Mutating a nanobody against a WPP domain-containing protein

Our target is a WPP domain-containing protein from Araucariaceae.

Here is its sequence, possibly a single domain: MAASQFSFSLWPPSERTRAAVVERMEKTLSSPSVLSKKYGQFDTEQAYSVAKRIEEEAFAASKDAATSESGDNGSHVLQFYSKEISKRMLEAAKSHASNQNTPHDNHSVSQEGAPNPATQASDS

And here is our starting nanobody, numbered sequentially along the chain: EVQLVESGGGLVQAGESLRLSCAASGSFDESSIVGWYRQPPGKQREGVAAIGDPDDIQYAESVKGRFAISKANAKNTVYLQMNSLRPEDTAVYYCKVFGIYGGYWGQGTQVTVSS

This is the structural model for those sequences.
Amino acid sequence: MAASQFSFSLWPPSERTRAAVVERMEKTLSSPSVLSKKYGQFDTEQAYSVAKRIEEEAFAASKDAATSESGDNGSHVLQFYSKEISKRMLEAAKSHASNQNTPHDNHSVSQEGAPNPATQASDS
Amino acid sequence: EVQLVESGGGLVQAGESLRLSCAASGSFDESSIVGWYRQPPGKQREGVAAIGDPDDIQYAESVKGRFAISKANAKNTVYLQMNSLRPEDTAVYYCKVFGIYGGYWGQGTQVTVSS
Repeated sequence: MAASQFSFSLWPPSERTRAAVVERMEKTLSSPSVLSKKYGQFDTEQAYSVAKRIEEEAFAASKDAATSESGDNGSHVLQFYSKEISKRMLEAAKSHASNQNTPHDNHSVSQEGAPNPATQASDS
Repeated sequence: EVQLVESGGGLVQAGESLRLSCAASGSFDESSIVGWYRQPPGKQREGVAAIGDPDDIQYAESVKGRFAISKANAKNTVYLQMNSLRPEDTAVYYCKVFGIYGGYWGQGTQVTVSS
């Protein structure tokens, strides 16, 4: 939606900006990133689907929050939108890690590893 | 997370120009909305200008025609060109980014305009 020329308003972001948000989230989820290194990498189609849903939900929640003309020029709504995006992306990444499986028991540290001689070191 | 560093502030006389820069340690792109804000002495912080995609630029009425915001995504930098400065433009100027990791403020740069 076009912003009024006579008021300073950050909300809503343009359609182009919203598409860029989806694309950036998709890249963050499907490529090496802080999130994907910690929680696992999505494949590209999965990442796009999740990013699209997250952005749509965040925008809708922010639209509901944008019920007053407080004179903040939409800054609070945009902050809320940005926070909703960040929160939902983290939740999706954590959920993705859980769905891919719980880690197998890694507590057996000094067990046999690769056929590397380092696993046979004796301590004195 | 993104760290923001403003620069370019200083002391100038009325009618002169300054160019502020906001440099990010992370990436700016079309998904980033960047705003300039200012806090005049003894007043609350107020919005000055904001830029999202190249066609989504907003200005406060008090600066329209005098200030110009631009974004150099390849340099992770947003600029605020401030022309025809007035004493009432005296403030600490802050940049803020709104992105997929949340919103972040810079540390601020002082602009002082003497009459």

All the structures and binding changes that follow are computed, not measured.

We begin with p.Asp56Arg, after which the predicted affinity is far lower. In the binder's CDR2, Asp56 only grazes the target's Pro13, Ser14 and Thr17, yet with arginine the nanobody has no reliable placement. Perhaps the longer, positive side chain fits poorly there. The starting design remains our reference, the best so far.

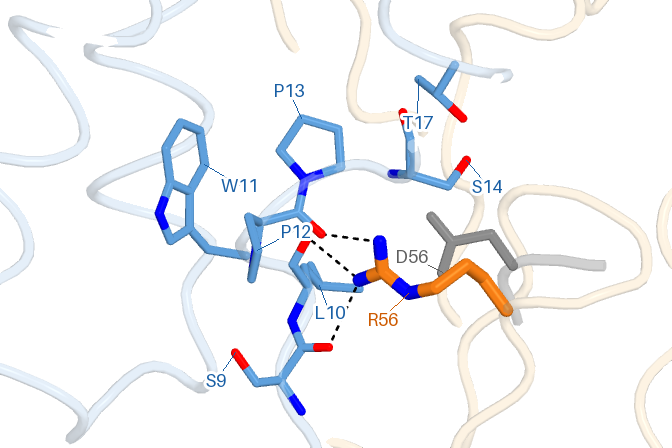
Here is p.Asp56Arg, with the old side chain gray, the new one orange, and target residues including Pro13, Ser14 and Thr17 blue. In every panel, a dashed line is a polar contact in that particular model; a bond that most other predictions lack is treated as absent in the text.

The p.Gly102Gln variant is expected to bind much more weakly than the reference. Gly102, in CDR3, lightly touches the target's helical Ser82 and Ser86, and glutamine leaves the binding mode uncertain. Glycine has no side chain, so it may supply clearance or flexibility that this loop needs.

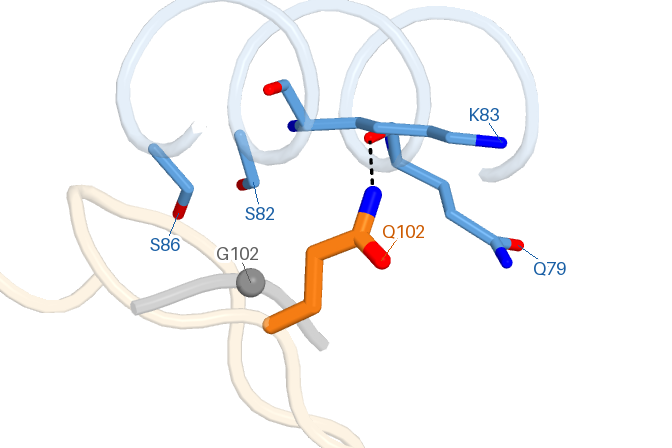
We see p.Gly102Gln beside target residues Gln79, Ser82, Lys83 and Ser86.

The p.Tyr59Val/p.Ile100Tyr variant looks, in prediction, like a far worse binder. Tyr59 in CDR2 just brushes target Phe8, while Ile100 in CDR3 nestles against target Arg24, Met25, Ile85 and Met89. No convincing complex emerges. Tyrosine may be too bulky for that largely hydrophobic patch, although this trial cannot separate the two mutations.

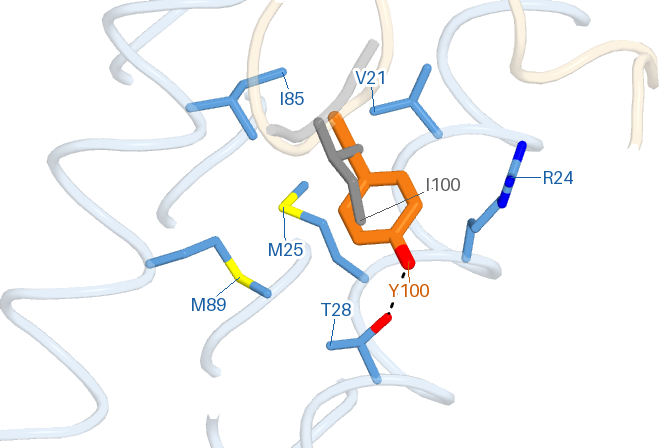
This is p.Ile100Tyr among target residues Arg24, Met25, Ile85 and Met89.

If you make p.Ile100Leu/p.Gly103Leu in CDR3, predicted binding goes down. Leu100 keeps target Arg24 and Ile85 but trades Met25 and Met89 for Val21. Leu103 rests against target Gln79, which glycine only skimmed. Meanwhile, the binder's Lys96 and Phe98 lose Gln79, and its Tyr101 loses Met89, suggesting that the new shapes unsettle the surrounding loop.

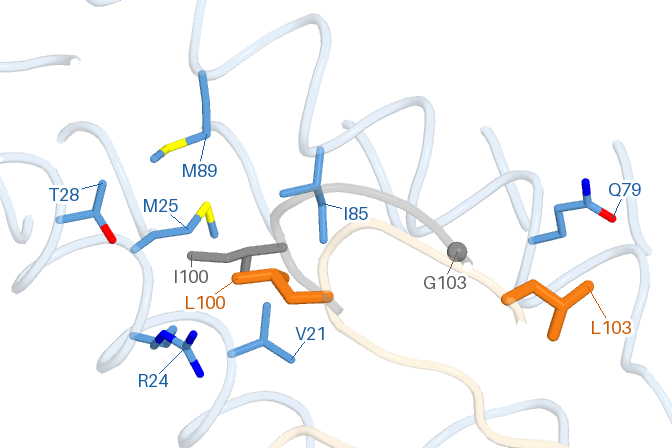
We see p.Ile100Leu/p.Gly103Leu with target residues including Val21, Met25, Gln79 and Met89.

Here's what p.Tyr101Arg/p.Gly102Ala does: it lowers predicted affinity. The binder's Tyr101 lies against target Met89, whereas Arg101 finds no lasting partner, and Ala102 only grazes target Ser82. Binder Ser31 does gain contact with target Arg24. Aromatic rings pair well with methionine, so losing the ring may hurt, as may losing the glycine.

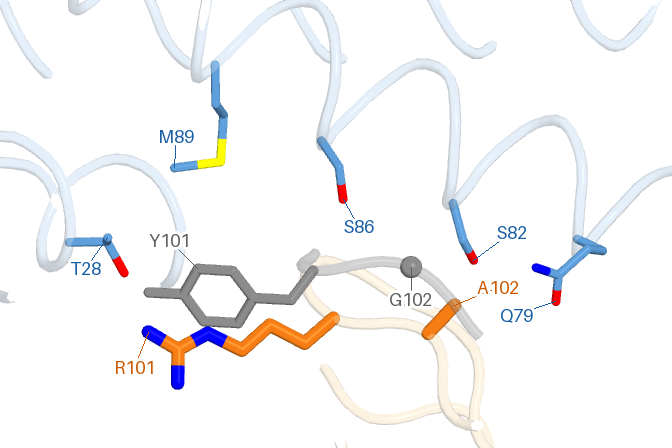
Here is p.Tyr101Arg/p.Gly102Ala near target residues Ser82, Ser86 and Met89.

After p.Phe98Leu/p.Gly102Phe, the computed affinity is far lower. Phe98 in CDR3 sits against target Leu10, Leu78 and Gln79, and the variant cannot be placed with confidence. We have shrunk a well-packed side chain and put a ring where the binder had glycine, and either could be responsible.

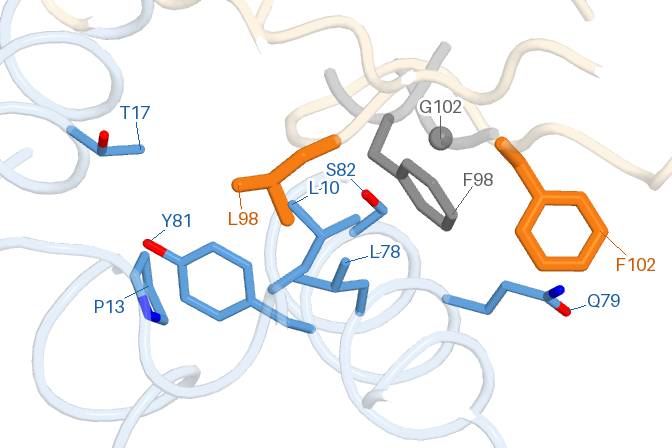
This is p.Phe98Leu/p.Gly102Phe with target residues Leu10, Leu78, Gln79 and Ser82.

The p.Phe28Ile variant is expected to bind more strongly than the reference. Neither phenylalanine nor isoleucine at this CDR1 position makes a persistent contact with the target, so the contacts don't explain the gain. We carry Ile28 forward in our new reference.

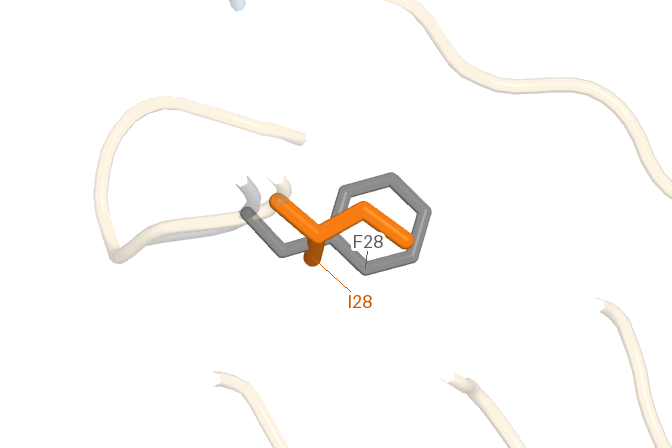
We see p.Phe28Ile, with no target residue close enough to draw.

The p.Pro54Asp/p.Phe98Trp variant looks, as modelled, like a much worse binder than this reference. In CDR2, Asp54 brushes target Ser14, where proline had no stable contact. The binder's Trp98 meets target Leu10 and Ser75 but gives up Leu78 and Gln79, and the nanobody sits differently. The larger ring may not fit, though removing proline could also alter CDR2.

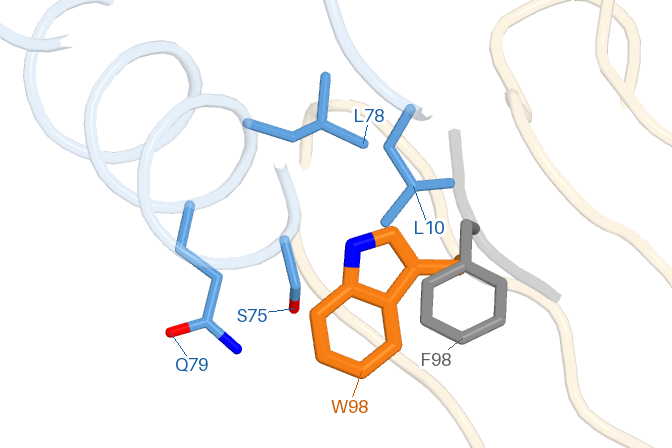
Here is p.Phe98Trp, with the old binder laid onto the new pose, beside target Leu10, Ser75, Leu78 and Gln79.

If you make p.Gly102Leu, predicted binding drops sharply. Leucine loses glycine's light touch on target Ser82 and Ser86, and the damage spreads. Binder Asp53 and Lys96 lose their hydrogen bonds to target Ser14 and Gln79, respectively, and binder Ile100 leaves target Ile85. A polar and a hydrophobic replacement have now each fared badly alone, which suggests a need for glycine's size or flexibility.

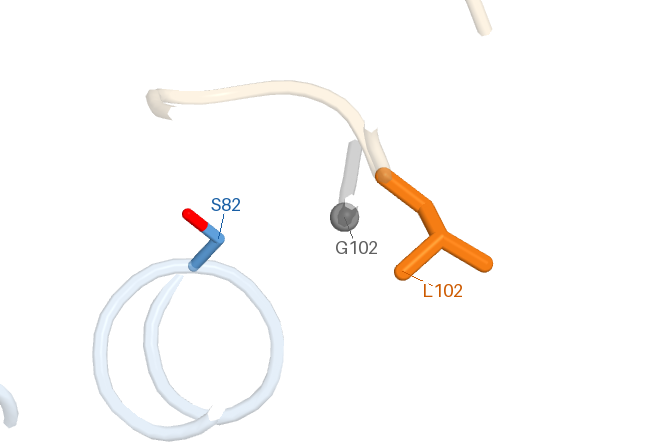
This is p.Gly102Leu beside target Ser82.

Here's what p.Asp56Arg/p.Ile100Gln does: it lowers modelled affinity. The nanobody shifts, and its residue 56 swaps contact with target Ser14 for Leu10 and a hydrogen bond to the Pro12 backbone. Its residue 100 swaps packing against target Arg24, Ile85 and Met89 for a backbone hydrogen bond to Ser86. The new bonds plausibly fail to repay the lost hydrophobic contact.

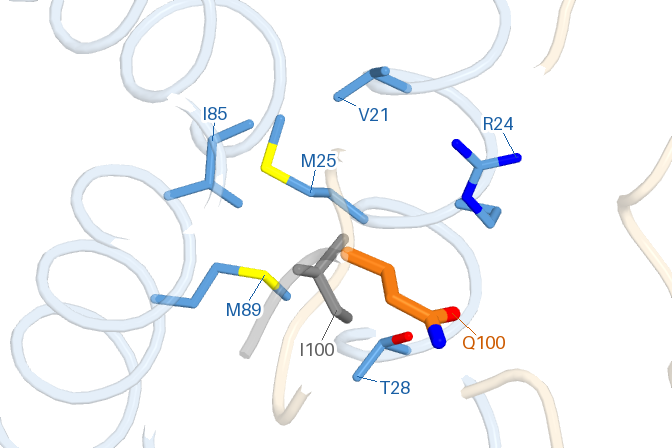
We see p.Ile100Gln with target residues Arg24, Ile85 and Met89.

After p.Pro54Asp/p.Ile100Gln, the predicted affinity is far lower, and no dependable arrangement is found. The binder's Pro54 has no regular target partner, but its Ile100 covers target Arg24, Ile85 and Met89. Polar glutamine probably suits that patch poorly, although we haven't seen either mutation alone.

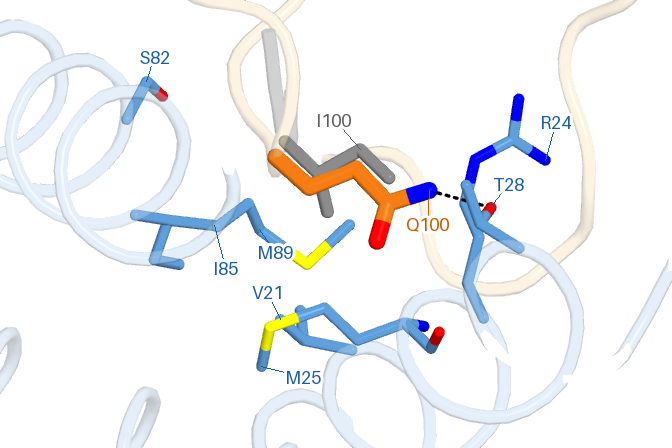
Here is p.Ile100Gln among target residues including Met25, Ser82, Ile85 and Met89.

The p.Asp53Asn/p.Tyr59Val variant is expected to bind more strongly than the reference. In CDR2, neutral Asn53 still leans on target Arg16 but lacks aspartate's hydrogen bonds to Ser14 and Thr17, and binder Asp55 loses its salt bridge to that arginine. Val59, like tyrosine, only skims target Phe8. These contacts don't account for the improvement, but both mutations join the reference.

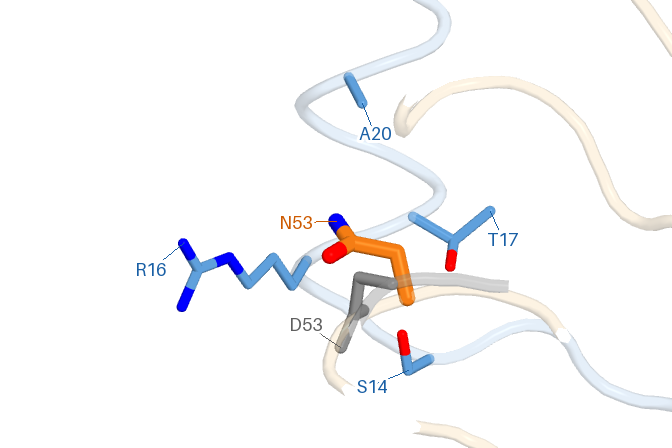
This is p.Asp53Asn beside target residues Ser14, Arg16, Thr17 and Ala20.

The p.Asn53Asp/p.Lys96Asn variant looks, in prediction, like a worse binder. The restored aspartate forms a salt bridge with target Arg16. In CDR3, however, Asn96 loses lysine's hydrogen bond to target Gln79 and merely brushes Ser75. Binder Tyr37 also loses its bond to that serine, and binder Phe98 leaves target Leu10. Asparagine may lack lysine's reach, though the reversal at 53 could contribute.

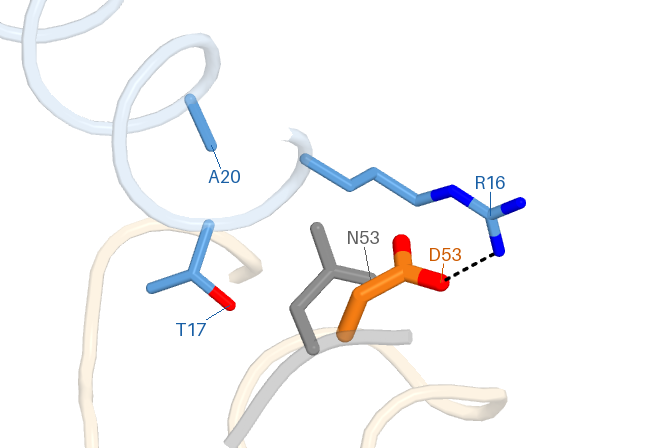
We see p.Asn53Asp with target residues Arg16, Thr17 and Ala20.

If you make p.Glu30Gly/p.Ser31Asp in CDR1, computed binding falls steeply. Gly30 loses glutamate's faint contact with target Thr17 and Ala20, while Asp31 keeps target Ala20 and Arg24 but loses Val21. This is despite binder Asp29 gaining packing against Arg24, and binder Asp56 gaining hydrogen bonds to target Ser14 and Thr17. Charge beside a hydrophobic surface, or a looser loop, might be the cost.

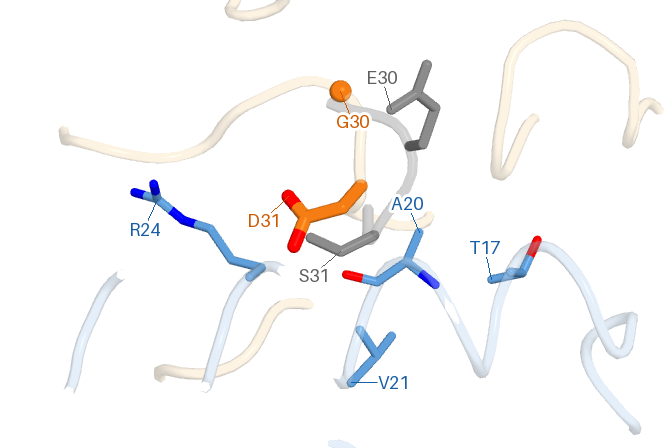
Here is p.Glu30Gly/p.Ser31Asp facing target residues Thr17, Ala20, Val21 and Arg24.

Here's what p.Asp29Tyr/p.Lys96Tyr does: it greatly lowers predicted affinity. In the reference, binder Asp29 forms a salt bridge with target Arg24, and binder Lys96 hydrogen bonds to target Gln79. With two bulky, neutral rings in their place, no credible complex appears, perhaps because those polar links help position the nanobody.

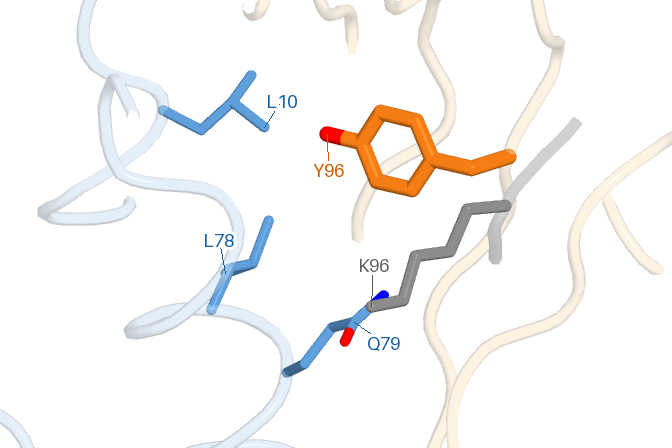
This is p.Lys96Tyr near target residues Leu10, Leu78 and Gln79.

After p.Phe98Tyr/p.Gly103Thr, the predicted affinity is higher. In CDR3, Tyr98 keeps the ring's contacts with target Leu10, Leu78 and Gln79, though not Ser75, and Thr103 settles against Gln79, which glycine hardly reached. Binder Glu30 gains a salt bridge with target Arg16, and binder Gly102 a backbone hydrogen bond to target Ser82. Together, these modest additions may seat the loop better, and we keep both.

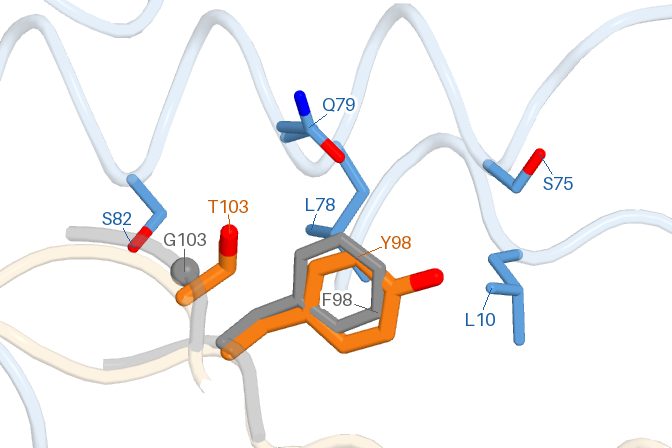
We see p.Phe98Tyr/p.Gly103Thr with target residues Leu10, Leu78, Gln79 and Ser82.

The p.Asp56Asn/p.Gln58Asp variant is expected to bind far more weakly than the reference. In CDR2, Asp56 grazes target Ser14 and Thr17, and Gln58 lies against target Phe8. The variant has no trustworthy placement. A short, charged aspartate may be a poor neighbor for that ring, but we can't assign the loss to either mutation.

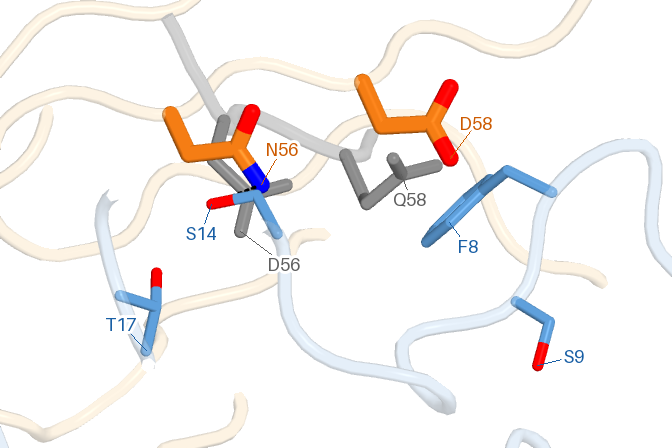
Here is p.Asp56Asn/p.Gln58Asp beside target residues Phe8, Ser9, Ser14 and Thr17.

So our best design carries p.Phe28Ile/p.Asp53Asn/p.Tyr59Val/p.Phe98Tyr/p.Gly103Thr. It has a confidently modelled interface and is predicted to bind far better than the starting nanobody.

Here is its sequence: EVQLVESGGGLVQAGESLRLSCAASGSIDESSIVGWYRQPPGKQREGVAAIGNPDDIQVAESVKGRFAISKANAKNTVYLQMNSLRPEDTAVYYCKVYGIYGTYWGQGTQVTVSS

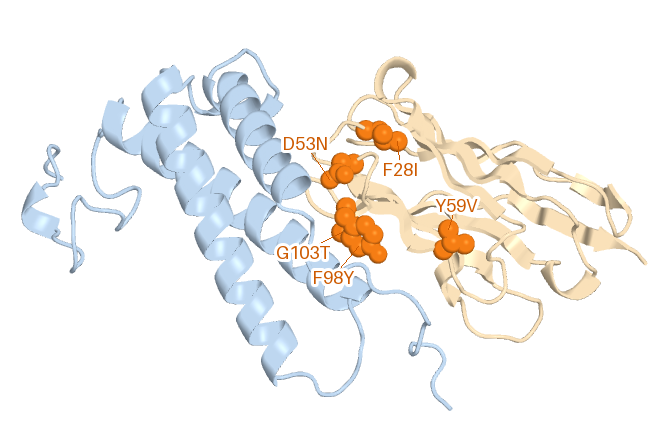
This is the whole final complex, with the target pale blue, the binder pale orange, and side chains that differ from the start as orange spheres.

What does this target want from a binder? The predictions favor a CDR3 fitted closely to its helices. That means a single aromatic ring at binder position 98 against target Leu10, Leu78 and Gln79, isoleucine at 100 against target Arg24, Met25, Ile85 and Met89, and tyrosine at 101 over that last methionine. They favor glycine at 102, within a stretch of backbone that hydrogen bonds to target Ser82 and Ser86. Binder Lys96 and Thr103 both engage target Gln79, with the threonine's benefit seen only alongside Tyr98.

Around that core, the favored design pairs its acidic Asp29 and Glu30 with target Arg24 and Arg16. Its small Ser31 fits against target Ala20 and Val21, its Ile33 against target Thr17 and Leu78, and its Ala50 and Gln58 against target Phe8. Its Asn53, which arrived with Val59, rests on target Arg16 and, in the final complex, hydrogen bonds to Ser14 and Thr17. Its Ile28 helps without a steady contact.

The predictions argue most directly against replacing the binder's Gly102 or putting arginine at 56. From paired mutations, they also caution against replacing Ile100 or Lys96, using leucine or tryptophan at 98, and removing the CDR1 acids. And they don't reward a new hydrogen bond or salt bridge for its own sake, since several variants gain one and are still predicted to bind less well.